# Reshaping a nanobody against a Mycobacteroides DUF3558 protein

The surface covered by our nanobody was a stretch of strands, bordered by loops and a helix, where oily side chains lay beside polar and acidic ones. It belonged to a DUF3558 domain-containing protein from Mycobacteroides.

The target, possibly a single domain of that protein: MTSLRAACALTLAITCASCGQPDRPEPVASEAPTSALAPLDLGRSDGTTFDPCHAFTPSELRNWGLTPQQVYAVGGVNTGLRGCEWESASNTEIWNLNMFVSNVTVQSMWDKGEKKIAVAGVDAAQHQEPEMCVVTLPAQRSSVSVNLGGDSGRAGIDLCAKAVEIAKGTLPKIPK

The starting nanobody: EVQLVESGGGLVQAGGSLRLSCVASGISFASEYLAWYRQPPGNERDWVATIKDDKIYYADSVKGRFTVSRDNAKNTLYLQMNSLEPEDTATYYCWDRMLLIWGQGTLVTVSS

Predicted starting complex, target first:
């Protein structure tokens, strides 16, 4: 849906989700450009054309330490996320990559307290847990998440360092 | 439509207990990686606990007092909080690795 209406999109930055939006369960005919920026529906993943599942060559995936054979696709444009998962290629460093798109924005992650980092000069968000690291990049009106998970302490690598490495390789593939 | 809704917060005296719930709607908690966080008034959000597959991890400040559980049939994550202390006062949030969204949170106030 690519056109539309109503005036100000001011409130997306606050810790409360919601607000005095002008209304819709759904939009229709469009109007002057000054009204166009209603927040995207978090139940969809349609704010970017980036396709994580087909963005990389087998060689690129192998250089990151992944097995190029995809394990499975997740979601679709009419759900909250879409993307693919790959497994690490090592027998001793056991981790996986879930790369997916969602209409969650980097700004909204910062507004909820996620860490701001820079990836090759681009401002991104980072979320770290004991067995997981997520680096999230802006992608048009959406975001792309480089989501790495370990397995019971068997990752054997610095997951956030690897996520940043993969995010650097992902940036040139993201449509402007 | 896709959202996380936390509930069960309230005012409780020190030494008391509360059980928080988080319900995911519009999608199920199919993720193996769920977490609880809290944000004390005027402070940054702190990690509280994570459930990953069948393993549970706790922040040192809550070990032995808080217990995480999940009920897949009800698509609900729980946080049982016992022996509450005034420093446990915060807005509590749940988080799903795959959803990358936060709910509105539920406020817990522990009075001395």
């Amino acid at each position: 849906m690519t056109s539309l209406r109503a005036a100000c999109a001011l409130t997306l930055a606050i810790t409360c989700a919601s607000c005095g939006q002008p209304d819709r369960p759904e939009p229709v005919a469009s109007e002057a450009p000054t009204s166009a920026l209603a927040p995207l529906d978090l139940g969809r993943s349609d704010g970017t054309t980036f396709d994580p599942c087909h963005a990389f060559t087998p060689s690129e995936l192998r250089n990151w330490g992944l097995t190029p054979q995809q394990v499975y696709a997740v979601g679709g444009v009419n759900t909250g996320l879409r993307g693919c998962e790959w497994e690490s290629a090592s027998n001793t460093e056991i981790w996986n990559l879930n790369m997916f798109v969602s209409n969650v924005t980097v700004q909204s992650m910062w507004d909820k307290g996620e860490k701001k980092i820079a990836v090759a000069g681009v401002d991104a968000a980072q979320h770290q847990e004991p067995e997981m690291c997520v680096v999230t990049l802006p992608a048009q009106r959406s975001s792309v998440s480089v989501n790495l998970g370990g397995d019971s302490g068997r990752a054997g690598i610095d997951l956030c360092a690897k996520a940043v490495e993969i995010a650097k390789g992902t940036l040139p593939k993201i449509p402007k | 439509e896709v959202q996380l809704v936390e509930s069960g917060g309230g005012l409780v005296q020190a030494g008391g207990s509360l059980r928080l719930s988080c319900v995911a709607s519009g999608i199920s908690f199919a993720s193996e990686y769920l977490a609880w966080y809290r944000q004390p008034p005027g402070n940054e959000r702190d990690w509280v606990a994570t459930i990953k597959d069948d393993k549970i991890y706790y922040a040192d400040s809550v070990k032995g007092r808080f217990t995480v559980s999940r009920d897949n049939a009800k698509n609900t994550l729980y946080l049982q909080m016992n022996s509450l202390e005034p420093e446990d006062t915060a807005t509590y949030y749940c988080w799903d690795r795959m959803l990358l969204i936060w709910g509105q949170g539920t406020l817990v106030t522990v009075s001395s």

Every structure and every change in binding was a computed prediction, unconfirmed by measurement. Numbering ran sequentially along each chain, with no antibody scheme.

At the outset, the binder's framework residues Y37, W47 and W102 met the target around H127, E129 and E114, while CDR3 reached its M132, N147, L81 and F100. Each round made swaps in the parent sequence, the best design up to that point.

## Round 1: T50R and M98E

With T50R and M98E, predicted affinity sank below the parent's. In CDR2, T50 had hydrogen-bonded to target E129; in CDR3, M98 had rested against target L81 and F100. The variant could not be placed reliably. A charge on that oily patch may have been costly, though either swap could have been responsible.

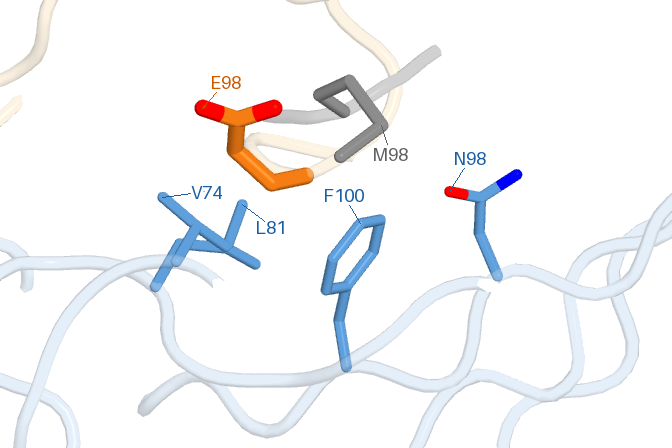
M98E near target L81 and F100, with the old side chain gray, the new one orange and target residues blue. These views use one predicted model apiece and draw its polar contacts as dashes; only those that persist from model to model count as bonds in the text.

## Round 2: W95L and R97W

The W95L, R97W variant was predicted to bind less strongly than the parent. In CDR3, W95 had lain against target H127 and M132, and R97 had hydrogen-bonded to target N96 and N147. No dependable pose emerged; perhaps relocating the bulky ring spoiled the fit.

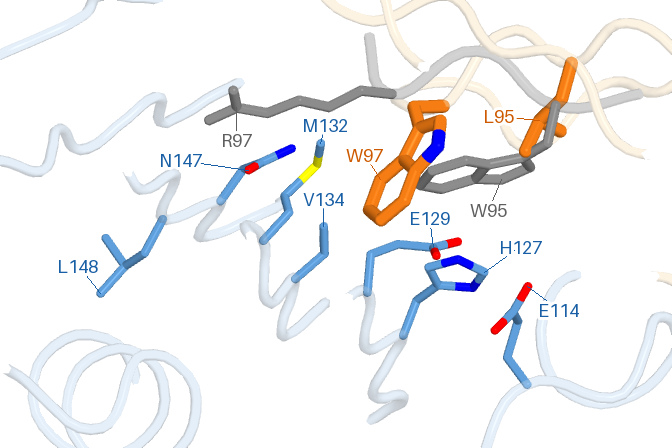
W95L and R97W near target H127, M132 and N147.

## Round 3: S28D and Y33H

Think of S28D with Y33H as a predicted upgrade to binding. Both sat in CDR1, where position 28 made no lasting contact before or after. Y33 had grazed target E131, H33 held no steady contact, and binder W47 lost its hydrogen bond to target E129. The contacts did not explain the gain. Both swaps entered the parent sequence.

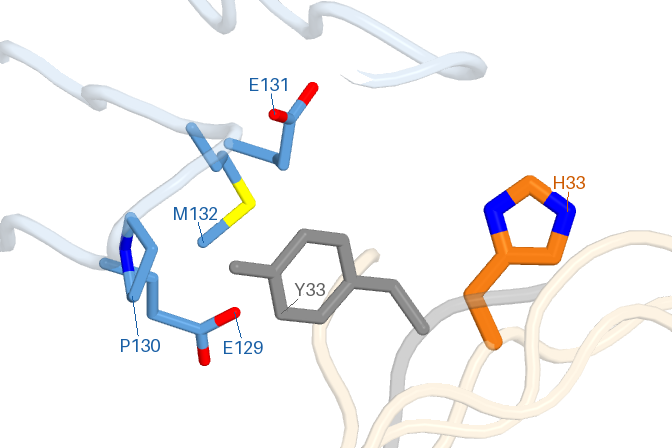
Y33H near target E131 and M132.

## Round 4: Y57K and L99E

Y57K with L99E probably dropped affinity far below the parent's. Y57, in CDR2, had brushed target D151 and S152, while L99, in CDR3, had leaned on target G80 and L81. The modelled placement became uncertain, plausibly because glutamate suited that nonpolar spot poorly.

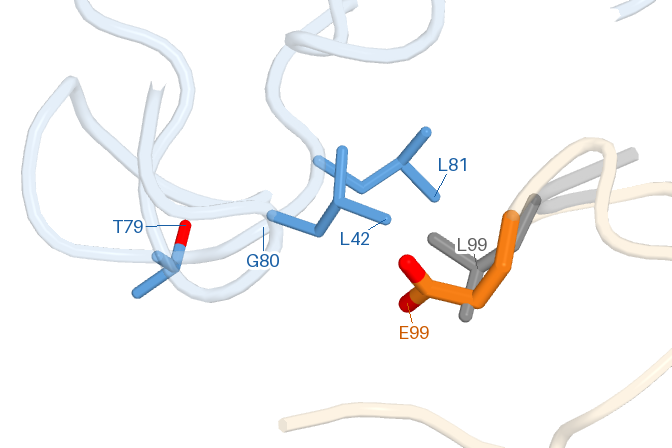
L99E near target G80 and L81.

## Round 5: Y57F and L99G

Binding of the Y57F, L99G variant was computed to be weaker than the parent's. Phenylalanine removed a hydroxyl near target D151, and glycine removed the side chain that had covered target G80 and L81. Again the pose was unresolved, and lost nonpolar contact was one possible cause.

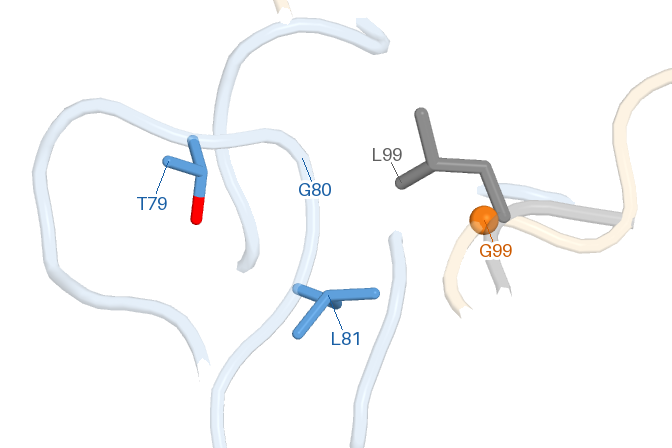
L99G near target G80 and L81.

## Round 6: R97M

R97M came out as a neutral swap for predicted binding. In this parent, R97 had formed a salt bridge with target E129 and a backbone hydrogen bond to N147. Methionine kept only the contact with target M132, while binder K55 settled against target D151. The arginine's charge seemed dispensable, but the parent stayed.

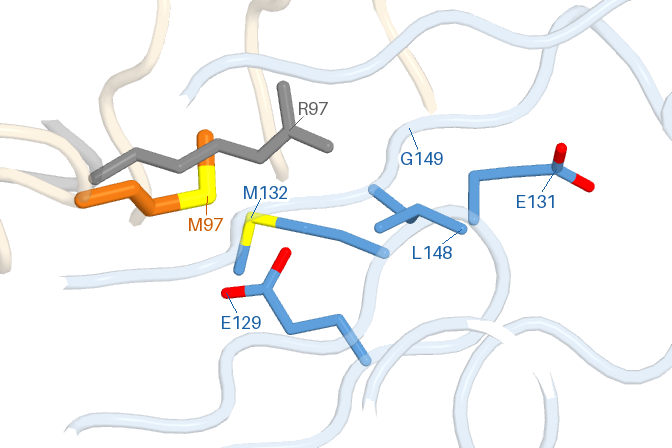
R97M near target E129 and M132.

## Round 7: L99D and L100I

Predicted affinity fell steeply with L99D and L100I. These CDR3 leucines had touched target G80 and L81, and target V134, respectively. No trustworthy pose remained. Aspartate put a charge beside an oily surface, and isoleucine moved a branch toward the backbone; either might have hurt.

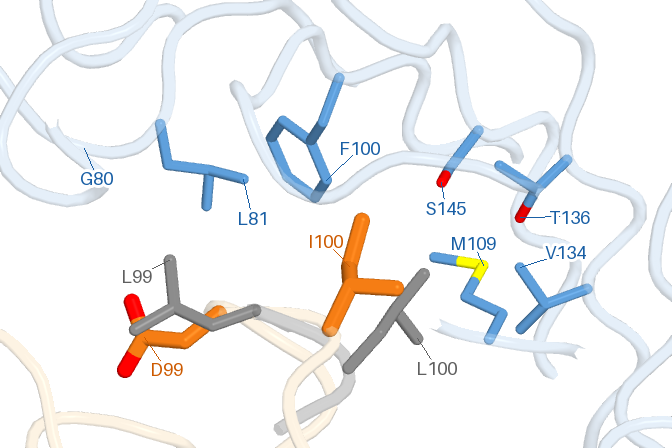
L99D and L100I near target L81, M109 and V134.

## Round 8: E32H

The E32H variant was expected to bind more strongly than the parent. In CDR1, E32 had made no stable contact, whereas histidine hydrogen-bonded to the backbone of target T79 and lay against L81. Binder D28 gained a backbone hydrogen bond with target N78, although binder R45 and W102 let go of target K112. A largely uncharged ring apparently suited this loop better than an acid. E32H was carried forward.

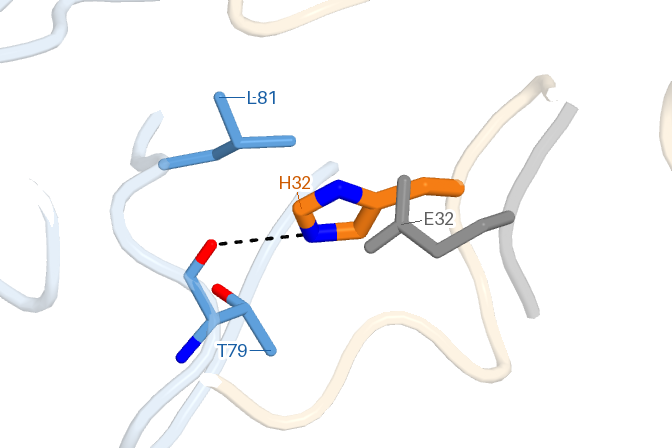
E32H beside target T79 and L81.

## Round 9: I27S and L100I

Count I27S with L100I as a large predicted downgrade. I27, in CDR1, had nestled against target G43 and T79; serine only skimmed G80. Binder I100 kept leucine's contact with target M109 and added V134, yet the pose shifted and the hydrogen bonds from binder D28 and H32 vanished. CDR1 may have lost a nonpolar support.

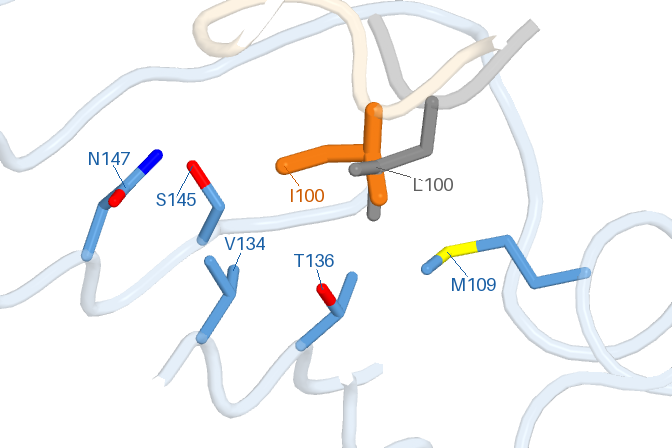
L100I near target M109 and V134.

## Round 10: Y57R and L100S

Y57R and L100S probably left affinity well below the parent's. Arginine turned tyrosine's hydrogen bond to target D151 into a salt bridge, and serine still touched target M109, but binder W95 lost contact with target E129. The salt bridge may have been poor compensation for giving up leucine's oily bulk.

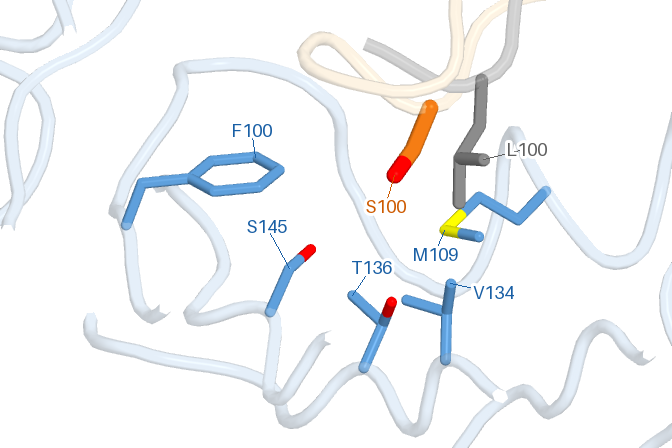
L100S near target M109 and V134.

## Round 11: D53G and M98N

The D53G, M98N variant bound less strongly in the prediction. Glycine removed a CDR2 acid lying close to the like-charged target E85, and asparagine still met target L81 and F100. However, the binder moved, losing the CDR1 hydrogen bonds and R97's salt bridge. A polar amide was perhaps a poor substitute for methionine.

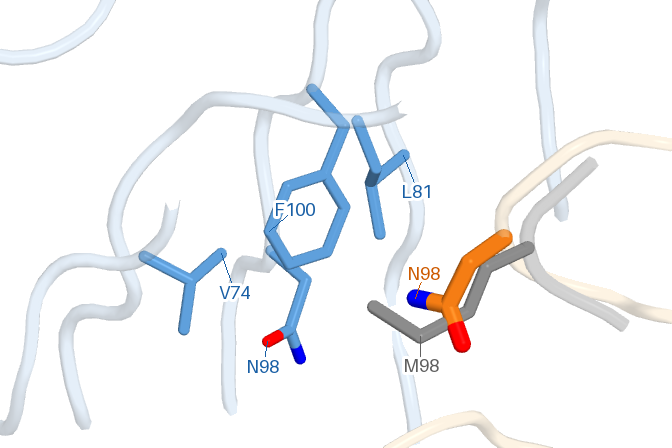
M98N near target L81 and F100.

## Round 12: M98Y and L99W

M98Y with L99W amounted to a predicted downgrade. Tyrosine made only glancing contact with target L81 and F100, while tryptophan touched target G80 and L81 in place of leucine's L81 and V104. The pose shifted, adding framework contacts but detaching binder H32. The rings may have been too bulky.

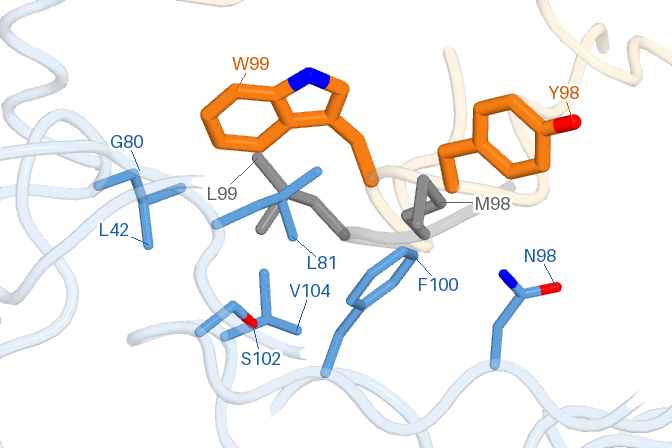
M98Y and L99W near target L81, F100 and V104.

## Round 13: K55R and M98N

With K55R and M98N, computed affinity slipped below the parent's. In CDR2, lysine's salt bridge to target D151 gave way to a faint contact with E85. Asparagine again reached target L81 and F100, and again the binder shifted and lost its CDR1 hydrogen bonds. The repetition cast suspicion on M98N without isolating it.

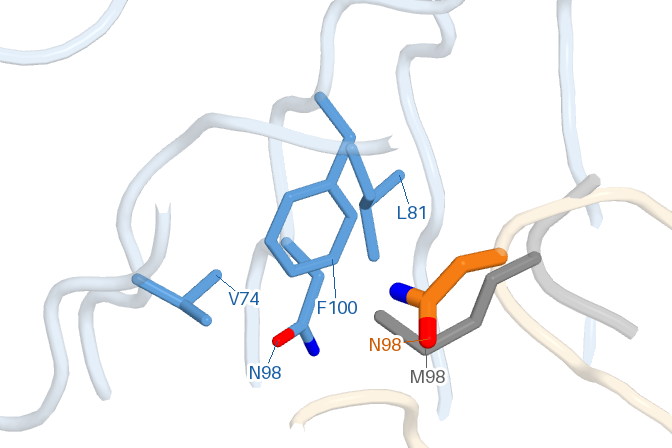
M98N beside target L81 and F100.

## Round 14: L34F and Y57L

The L34F, Y57L variant was predicted to bind far more strongly than the parent. Position 34, in CDR1, stayed clear of the target, while L57 traded tyrosine's hydrogen bond to target D151 for contact with E131. Binder Y37, R45 and W47 gained contacts with target H127, K112 and E129, respectively, as D28 and H32 lost theirs. Better seating of the framework may have driven the gain, though neither swap could be credited alone. Both joined the parent sequence.

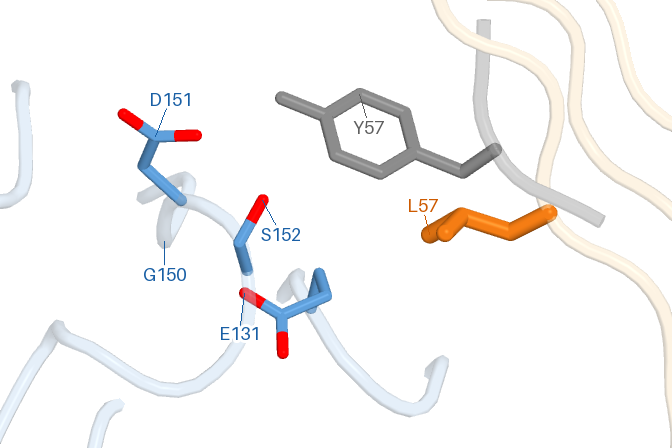
Y57L near target E131 and D151.

## Round 15: A35L and M98L

Think of A35L with M98L as a heavy blow to predicted binding. A35, in CDR1, had just reached target E129; leucine there made no lasting contact. L98 still met target L81 and F100, but the pose moved and binder Y37 lost its hydrogen bonds to target H127 and E129. Extra bulk at 35 might have unseated that framework face.

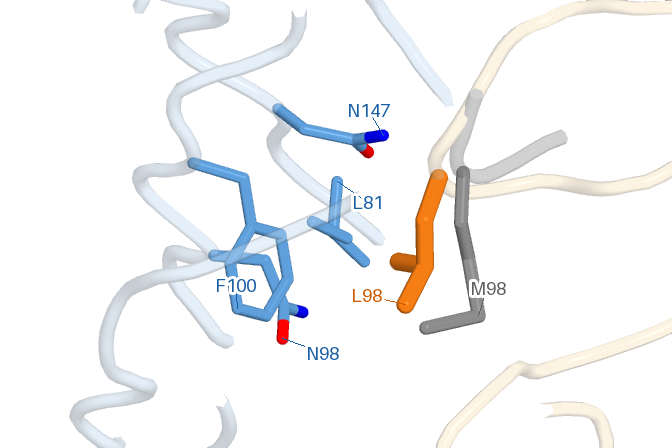
M98L near target L81 and F100.

## Round 16: K55D

With K55D, affinity probably stayed level with the parent's. A salt bridge to target D151 became a pairing of like charges, at no evident cost, perhaps because water screened this loop. The parent was retained.

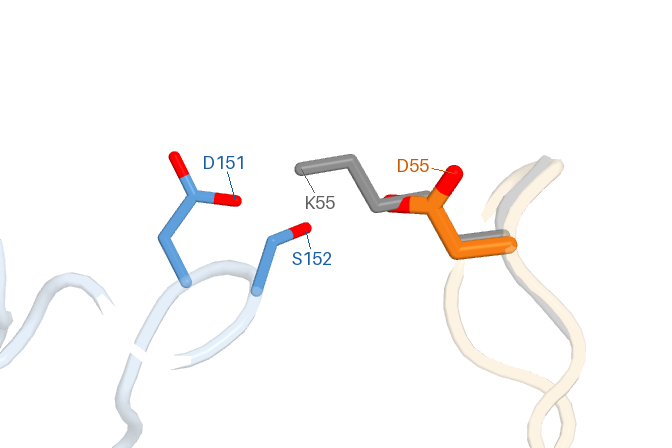
K55D near target D151 and S152.

## Round 17: K55Y and R97G

The K55Y, R97G variant was modelled to bind about as strongly as the parent. Tyrosine replaced the salt bridge with contact against target D151 and a hydrogen bond to the G150 backbone. Glycine gave up target E129 and M132 but kept the backbone hydrogen bond to N147. Both positions seemed tolerant, although a gain could have masked a loss. Neither swap was kept.

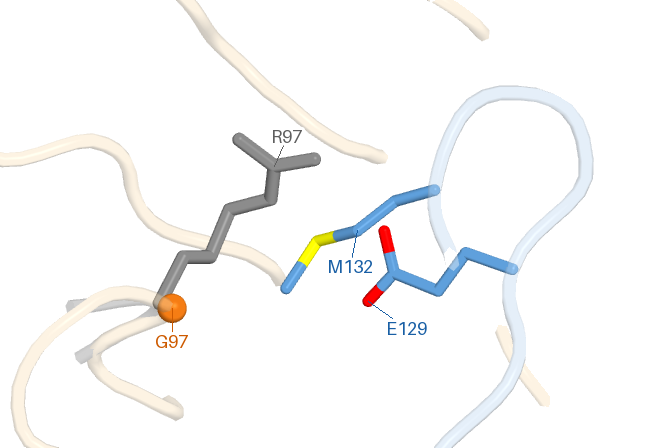
R97G near target E129 and M132.

## What the predictions favored

The best design came from round 14 and carried S28D, E32H, Y33H, L34F and Y57L. It had a confidently modelled interface and far better predicted binding than the start.

Its sequence: EVQLVESGGGLVQAGGSLRLSCVASGIDFASHHFAWYRQPPGNERDWVATIKDDKILYADSVKGRFTVSRDNAKNTLYLQMNSLEPEDTATYYCWDRMLLIWGQGTLVTVSS

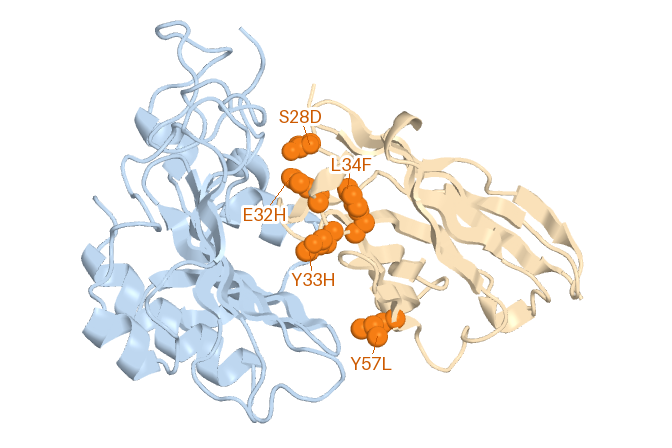
The whole final complex, with the target pale blue, the binder pale orange and side chains that differ from the start as orange spheres.

The predictions favored an aromatic face, with binder Y37, W47, W95 and W102 around target H127, E129, M132 and E114, and hydrogen-bonding side chains at 37 and 50 to meet target E129. Beside it they favored aliphatic CDR3 residues: M98 against target L81 and F100, L99 against L81, and L100 against M109 and V134. Every variant altering those positions fared worse, though always with a second swap.

Elsewhere in the binder, histidine was preferred to glutamate at 32, and leucine at 57 did well together with phenylalanine at 34. The salt bridges from 55 and 97 appeared optional. What the predictions advised against was charge, polarity, large rings or truncation at 98 to 100 and, more tentatively, extra bulk at 35.